Client: What surface of the target does this binder cover?

Consultant: The target is a cupin from Streptomycetaceae. The binder lies across a patch of strands and loops, where hydrophobic side chains sit among acidic ones, and reaches a helical stretch near the C-terminus. Every structure and change in binding here comes from computation, with nothing measured at the bench.

Client: These are the starting sequences.

Target: MKESDMAARTYGTKEANWQQFADTRIYIGDLADDGVPKSMGAGFACLHPGDVMEWVPSYDEFIVVLTGRFAVDFEGGSVSAGPHEMVWVEQGEPVAFRADGEKVLIAFGTNPPWQTTPETRASAGMFRPLSASPVD

Binder, an 86-residue minibinder: NENYPKLSPEETKKLSKKVFKLARKAVKKAKKFQKSGDGEEKRELRKEIKKIMAELEEILARLEANGLPSKANFVAQLQVLGGVMT

This is the structural model for those sequences.
């Protein structure tokens, strides 16, 4: 249990709680659990060309591209983003997340925490925990 | 699955777009179901959601037979969101 009276903490990819999505090379690393309840979810994700994660978020999500290029497909189109760009995904919109032509590393935030939503809980069996960071 | 005929590139594109359209429709009806306090409205929404899910499952099976990755997770999520008892 971490001390709860710290105003801020640093979280990195090395200590994130990494999971593999299905049999893909899509990895999602929630921030390390420090025992402090949070109103938002946060983490990192790594995606590789050719892999796709189709998802129906019941949460709002912002995504920041750290390296590479990220794409989101949705009804009516798609968007693509590179480093220093953000993608906003509206809750309730069915999407497909993918790398756009090259390996991508993103950071993300969700409201509420994405792991607490019914659709994420229903898909828990699709995730396999990793013992080490896939990006370090 | 070998039971499905091959799709042309154009047919594949159309079906892929329809997946998003149907999924979005299912989510909207599931939200109305969750908000509804009217038993007859809830019953009708459940029927509509089940019909959309059946059509979606068929399209996804066709796409999978033509080399697209499994969409089982997508269906499972829509069932939970729309299945506030579908």
């Amino acid at each position: 249990m971490k001390e709860s009276d710290m105003a801020a903490r640093t979280y990195g990819t090395k200590e994130a709680n990494w999971q593999q999505f299905a049999d893909t090379r899509i990895y999602i690393g929630d921030l390390a659990d420090d025992g402090v309840p949070k109103s938002m979810g946060a983490g990192f994700a790594c995606l590789h060309p050719g892999d796709v994660m189709e998802w129906v978020p019941s949460y709002d999500e912002f995504i920041v591209v750290l390296t590479g290029r990220f794409a989101v497909d949705f009804e009516g189109g798609s968007v693509s983003a590179g480093p220093h760009e953000m993608v906003w995904v509206e809750q309730g919109e069915p999407v497909a997340f993918r790398a756009d032509g090259e390996k991508v590393l993103i950071a993300f935030g969700t409201n509420p925490p994405w792991q607490t939503t019914p659709e994420t809980r229903a898909s828990a069996g699709m995730f396999r925990p990793l013992s080490a960071s896939p990006v370090d | 699955n070998e039971n499905y005929p091959k799709l042309s590139p154009e047919e594949t594109k159309k079906l892929s777009k329809k997946v998003f359209k149907l999924a979005r429709k299912a989510v909207k009806k599931a939200k109305k179901f969750q908000k509804s306090g009217d038993g007859e409205e809830k019953r009708e929404l459940r029927k509509e959601i089940k019909k959309i899910m059946a059509e979606l499952e068929e399209i996804l099976a066709r796409l999978e037979a033509n080399g697209l990755p499994s969409k089982a997770n997508f269906v499972a999520q829509l069932q939970v969101l729309g299945g506030v008892m579908t």

The binder's R62, in helix 2, has no stable contact with the target. Is the R62I variant predicted to be the better binder?

Consultant: No, it is predicted to be comparable. I62 also stays clear of the target, and the binder's L81 loses touch with target E119 at no apparent cost. The starting sequence remains our working design.

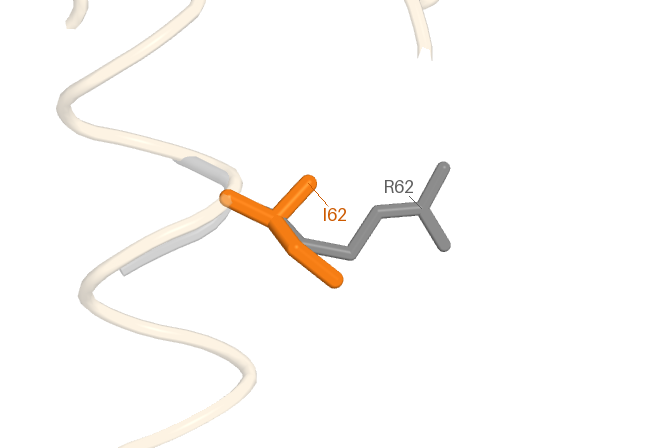
R62I, with no target residue near enough to draw and the old binder laid onto the new pose; close-ups show old side chains gray, new ones orange and target residues blue. The close-ups each come from a single predicted structure, whose polar contacts are dashed; only those that persist from model to model count as bonds in the text.

Client: E11, in binder helix 1, is also off the interface. If we make E11D, do we lose predicted affinity?

Consultant: No, it is kept. D11 retains the charge and makes no lasting target contact, so the shorter side chain probably matters little. We keep E11.

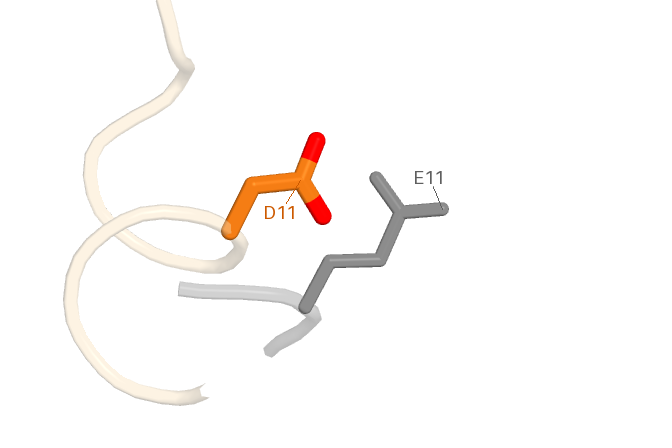
E11D, with no target residue close enough to show.

Client: K71, in binder helix 3, forms a salt bridge with target E54. Can you tell me whether K71N damages the interface?

Consultant: No, predicted binding holds. The neutral N71 only grazes E54, which suggests the salt bridge is dispensable, perhaps because water competes for such charges. With nothing gained, K71 stays.

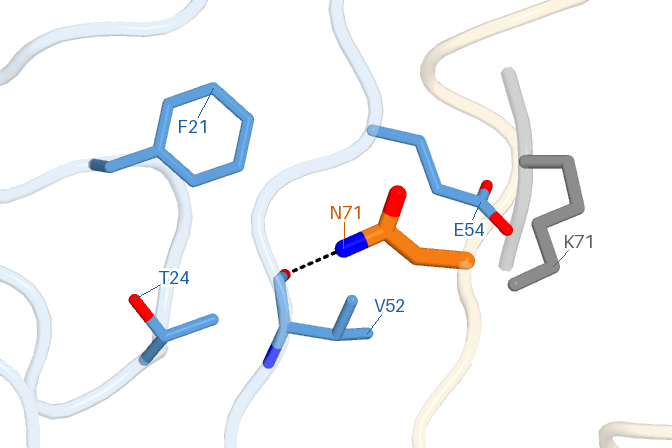
K71N beside target F21, T24, V52 and E54.

Client: The binder's N73, in helix 3, rests against target F21 and hydrogen-bonds to S123. Is N73I predicted to bind better?

Consultant: No, worse, and the design cannot be placed reliably on the target. Isoleucine's side chain cannot hydrogen-bond, so this spot may need a polar partner for the serine.

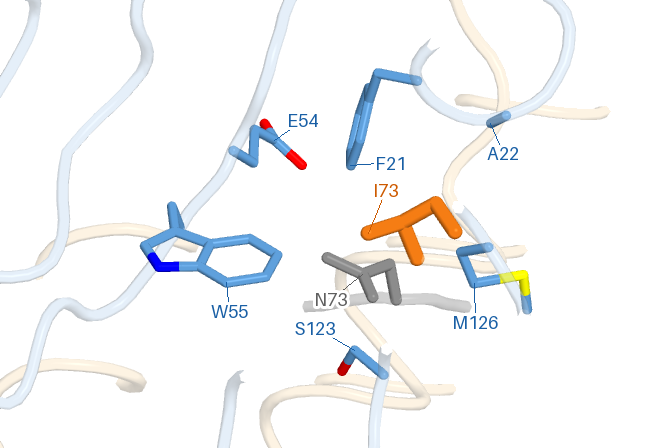
N73I among target F21, A22, E54, W55, S123 and M126.

Client: F20, in binder helix 1, lies across the target's D73, F74, E75, P94, V95 and A96. Does F20D cost us predicted affinity?

Consultant: Yes, it falls, and the binding mode becomes uncertain. Aspartate probably gives up the ring's hydrophobic coverage while bringing a negative charge close to target D73 and E75.

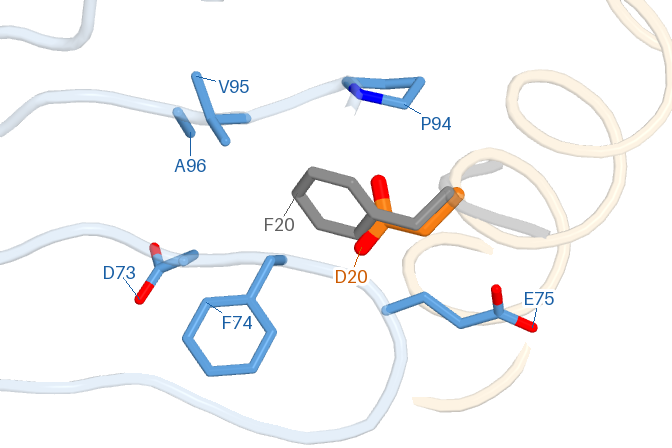
F20D near target D73, E75, P94, V95 and A96, with the variant laid onto the earlier design's pose.

Client: The binder's V80, in helix 3, touches target P118 and A122. Would V80S harm the interface?

Consultant: No, binding is expected to hold. S80 only brushes target E119 and A122, so the valine's contact seems to contribute little. The working design is unchanged.

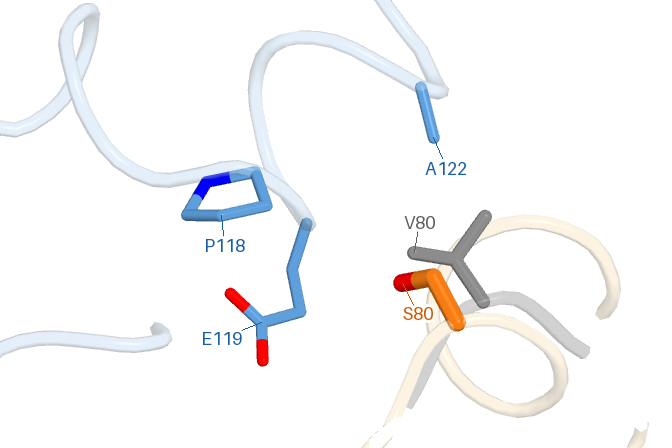
V80S facing target P118, E119 and A122.

Client: L63, in binder helix 2, makes no lasting target contact. Is the L63Y variant predicted to be the better binder?

Consultant: Yes, it is predicted better, and it becomes the working design. Y63 does not engage the target either, and the binder's F74 loses contact with target V56, so the contacts don't explain the gain. Tyrosine might alter how the binder's helices fit together.

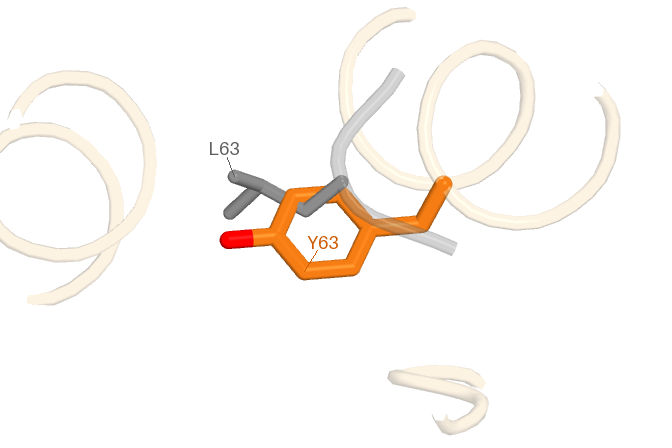
L63Y, with no target residue within drawing range.

Client: L78, in binder helix 3, just grazes target V56. If we make L78V, does predicted affinity drop?

Consultant: No, it rises by a large margin, and L78V joins L63Y in the working design. V78 still only skims V56, but its surroundings change. Binder F74 regains target V56, binder K31 hydrogen-bonds to target Q91, and binder N73 to target S123, while binder V80 leaves target A122. The smaller side chain may let the binder settle into a better fit.

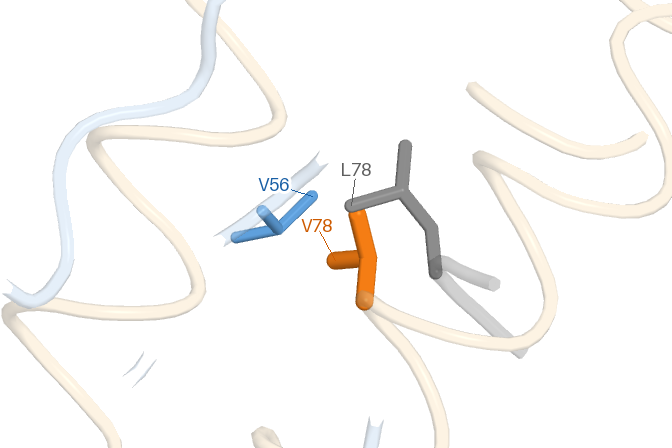
L78V next to target V56.

Client: The binder's F20 now covers target E75, P94, V95 and A96. Can you tell me whether F20W damages the interface?

Consultant: Yes, predicted binding suffers. W20 keeps target V95 and A96 but trades E75 and P94 for the target's D73 and F74, and binder V80 regains target A122. Taken with F20D, this suggests the site wants a hydrophobic ring of about phenylalanine's size.

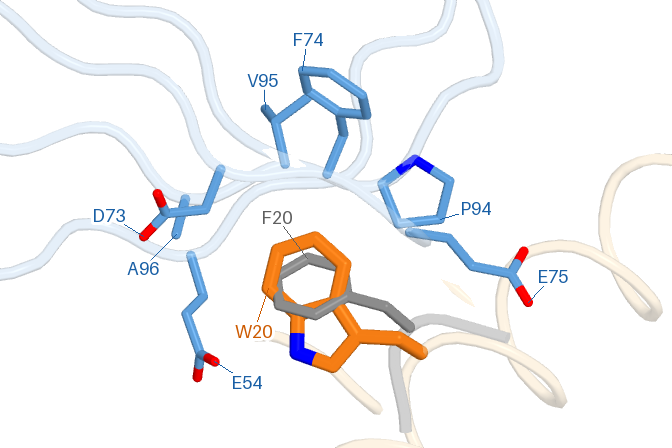
F20W against target E54, D73, F74, E75, P94, V95 and A96.

Client: A23, in binder helix 1, sits against target P94. Is A23N predicted to improve binding?

Consultant: No, it is predicted to be much worse, with no trustworthy placement on the target. A larger, polar side chain probably fits poorly against the proline ring, which offers it no hydrogen bond.

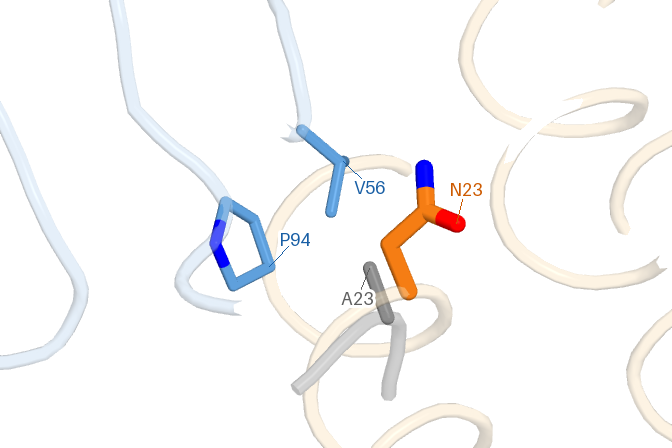
A23N near target V56 and P94.

Client: And if that same alanine against target P94 takes the replacement A23V, do we lose predicted affinity?

Consultant: Yes, it falls, though less than with asparagine. V23 still touches P94, but the interface shifts. Binder F20 loses target A96, binder R24 no longer rests against target E93, and binder V27 moves from target G92 to V56. A new salt bridge from binder K21 to target E75 and a contact from binder N73 to target F21 do not compensate. Both replacements suggest there is little room here, so A23 stays.

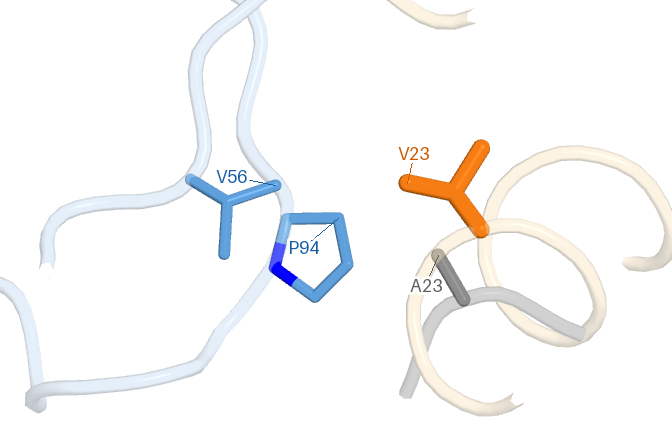
A23V near target V56 and P94.

Client: L81, in binder helix 3, now touches target V56 and E119. Would L81E hurt the interface?

Consultant: Yes, binding is predicted to suffer badly, and the arrangement of the complex becomes unreliable. Glutamate likely removes hydrophobic cover from V56 and is repelled by E119.

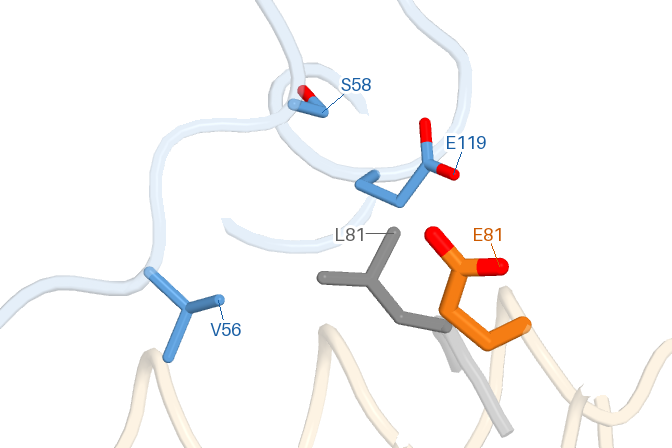
L81E beside target V56, S58 and E119.

Client: The binder's R62 still has no stable target contact. With L63Y and L78V in place, is R62I predicted to be the better binder?

Consultant: No, it is predicted to be far worse, although it was neutral in the starting design. I62 stays off the target, and binder K31 loses its hydrogen bond to target Q91, which seems too little to explain the drop. The arginine may matter more to the binder's own structure with Y63 next door. We keep it.

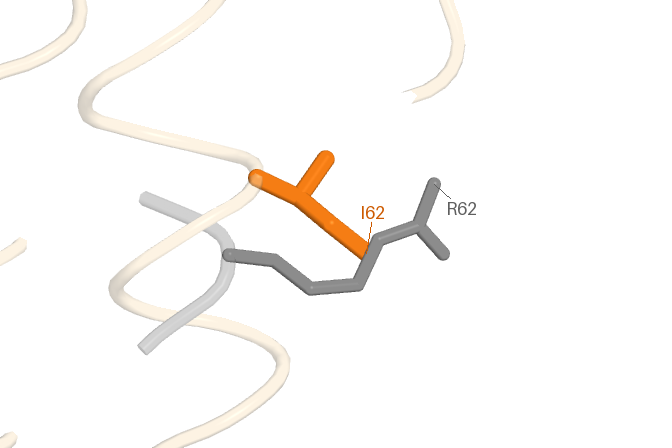
R62I in the working design, with no target residue close enough to draw.

Client: V27, in binder helix 1, rests on target G92. If we make V27L, is predicted affinity lost?

Consultant: No, it is kept. L27 contacts target P94 instead, binder L81 picks up target S58, and binder K31's bond to target Q91 disappears. This position seems to accept either hydrophobic side chain, and that bond looks dispensable. V27 stays.

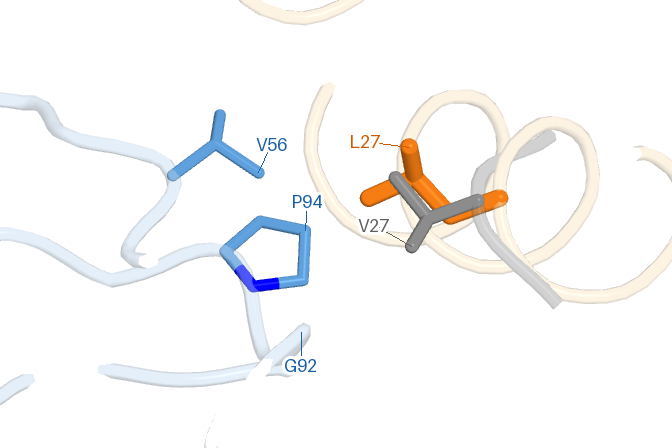
V27L near target V56, G92 and P94.

Client: Q79, in binder helix 3, has no lasting contact with the target. Can you tell me whether Q79L damages the interface?

Consultant: No, it is predicted to benefit binding, and we carry it into the working design. L79 stays off the target too. Binder S16 now hydrogen-bonds to target E54, binder F20 also reaches E54, and binder K31 switches its bond to the backbone of target Q91. Binder R24 and Q77 lose some close contact with target E93 and V56, respectively. Leucine favors helices and may steady helix 3, though that is an inference.

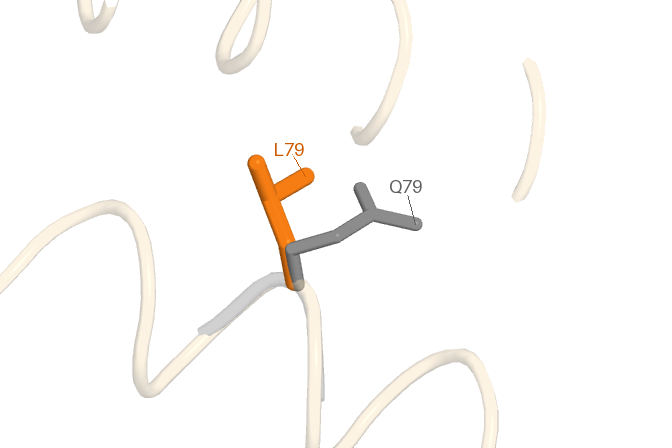
Q79L, with no target residue near enough to show.

Client: K50, in binder helix 2, is likewise away from the target. Is the K50L variant predicted to bind better?

Consultant: No, it is predicted to be much worse, and its position on the target is uncertain. No direct contact accounts for this. Losing the charge might disturb the binder's own fold, and we keep K50.

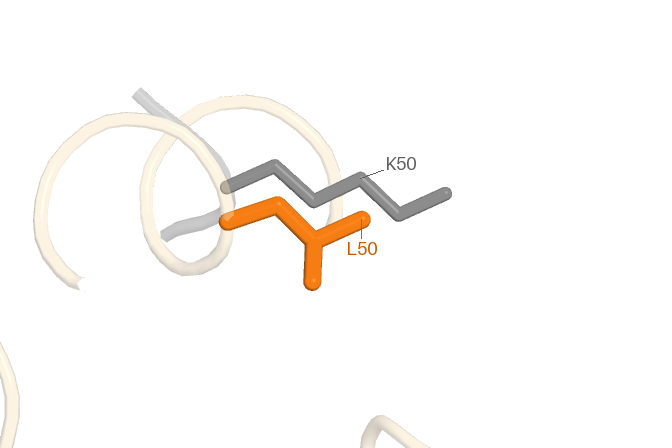
K50L, with the variant laid onto the earlier design's pose and no target residue close enough to draw.

Client: Which design is best overall?

Consultant: The one combining L63Y, L78V and Q79L. It is predicted to bind far better than the start, with a confidently modelled interface.

Its sequence is: NENYPKLSPEETKKLSKKVFKLARKAVKKAKKFQKSGDGEEKRELRKEIKKIMAELEEILARYEANGLPSKANFVAQVLVLGGVMT

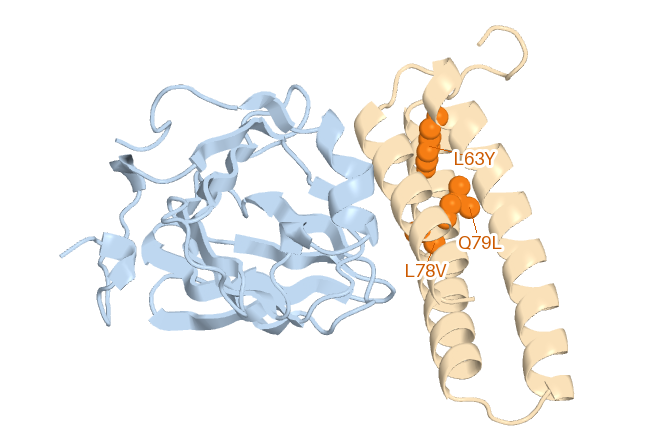
The whole final complex, target pale blue and binder pale orange, with side chains that differ from the start as orange spheres.

Client: So what does this target want from a binder?

Consultant: On binder helix 1, the predictions favor phenylalanine at 20 over target P94, V95 and A96, a small alanine at 23 against P94, and valine or leucine at 27. Binder R24 forms salt bridges with target E75 and E93, though it was never varied.

On helix 3, they favor a polar asparagine at 73 for target S123 and a hydrophobic leucine at 81 by target V56. Binder F74 covers target W55, V56 and P94, and binder Q77 hydrogen-bonds to target S123 and the backbone of V56 and E119; neither was varied. Positions 71 and 80 were forgiving in the starting design.

The predicted gains all come from positions with little or no target contact: tyrosine at 63, valine at 78 and leucine at 79. The predictions argue against acidic side chains at 20 or 81, extra bulk at 20 or 23, and isoleucine at 73. They also favor keeping the binder's K50 and R62, where hydrophobic replacements can be costly even away from the interface.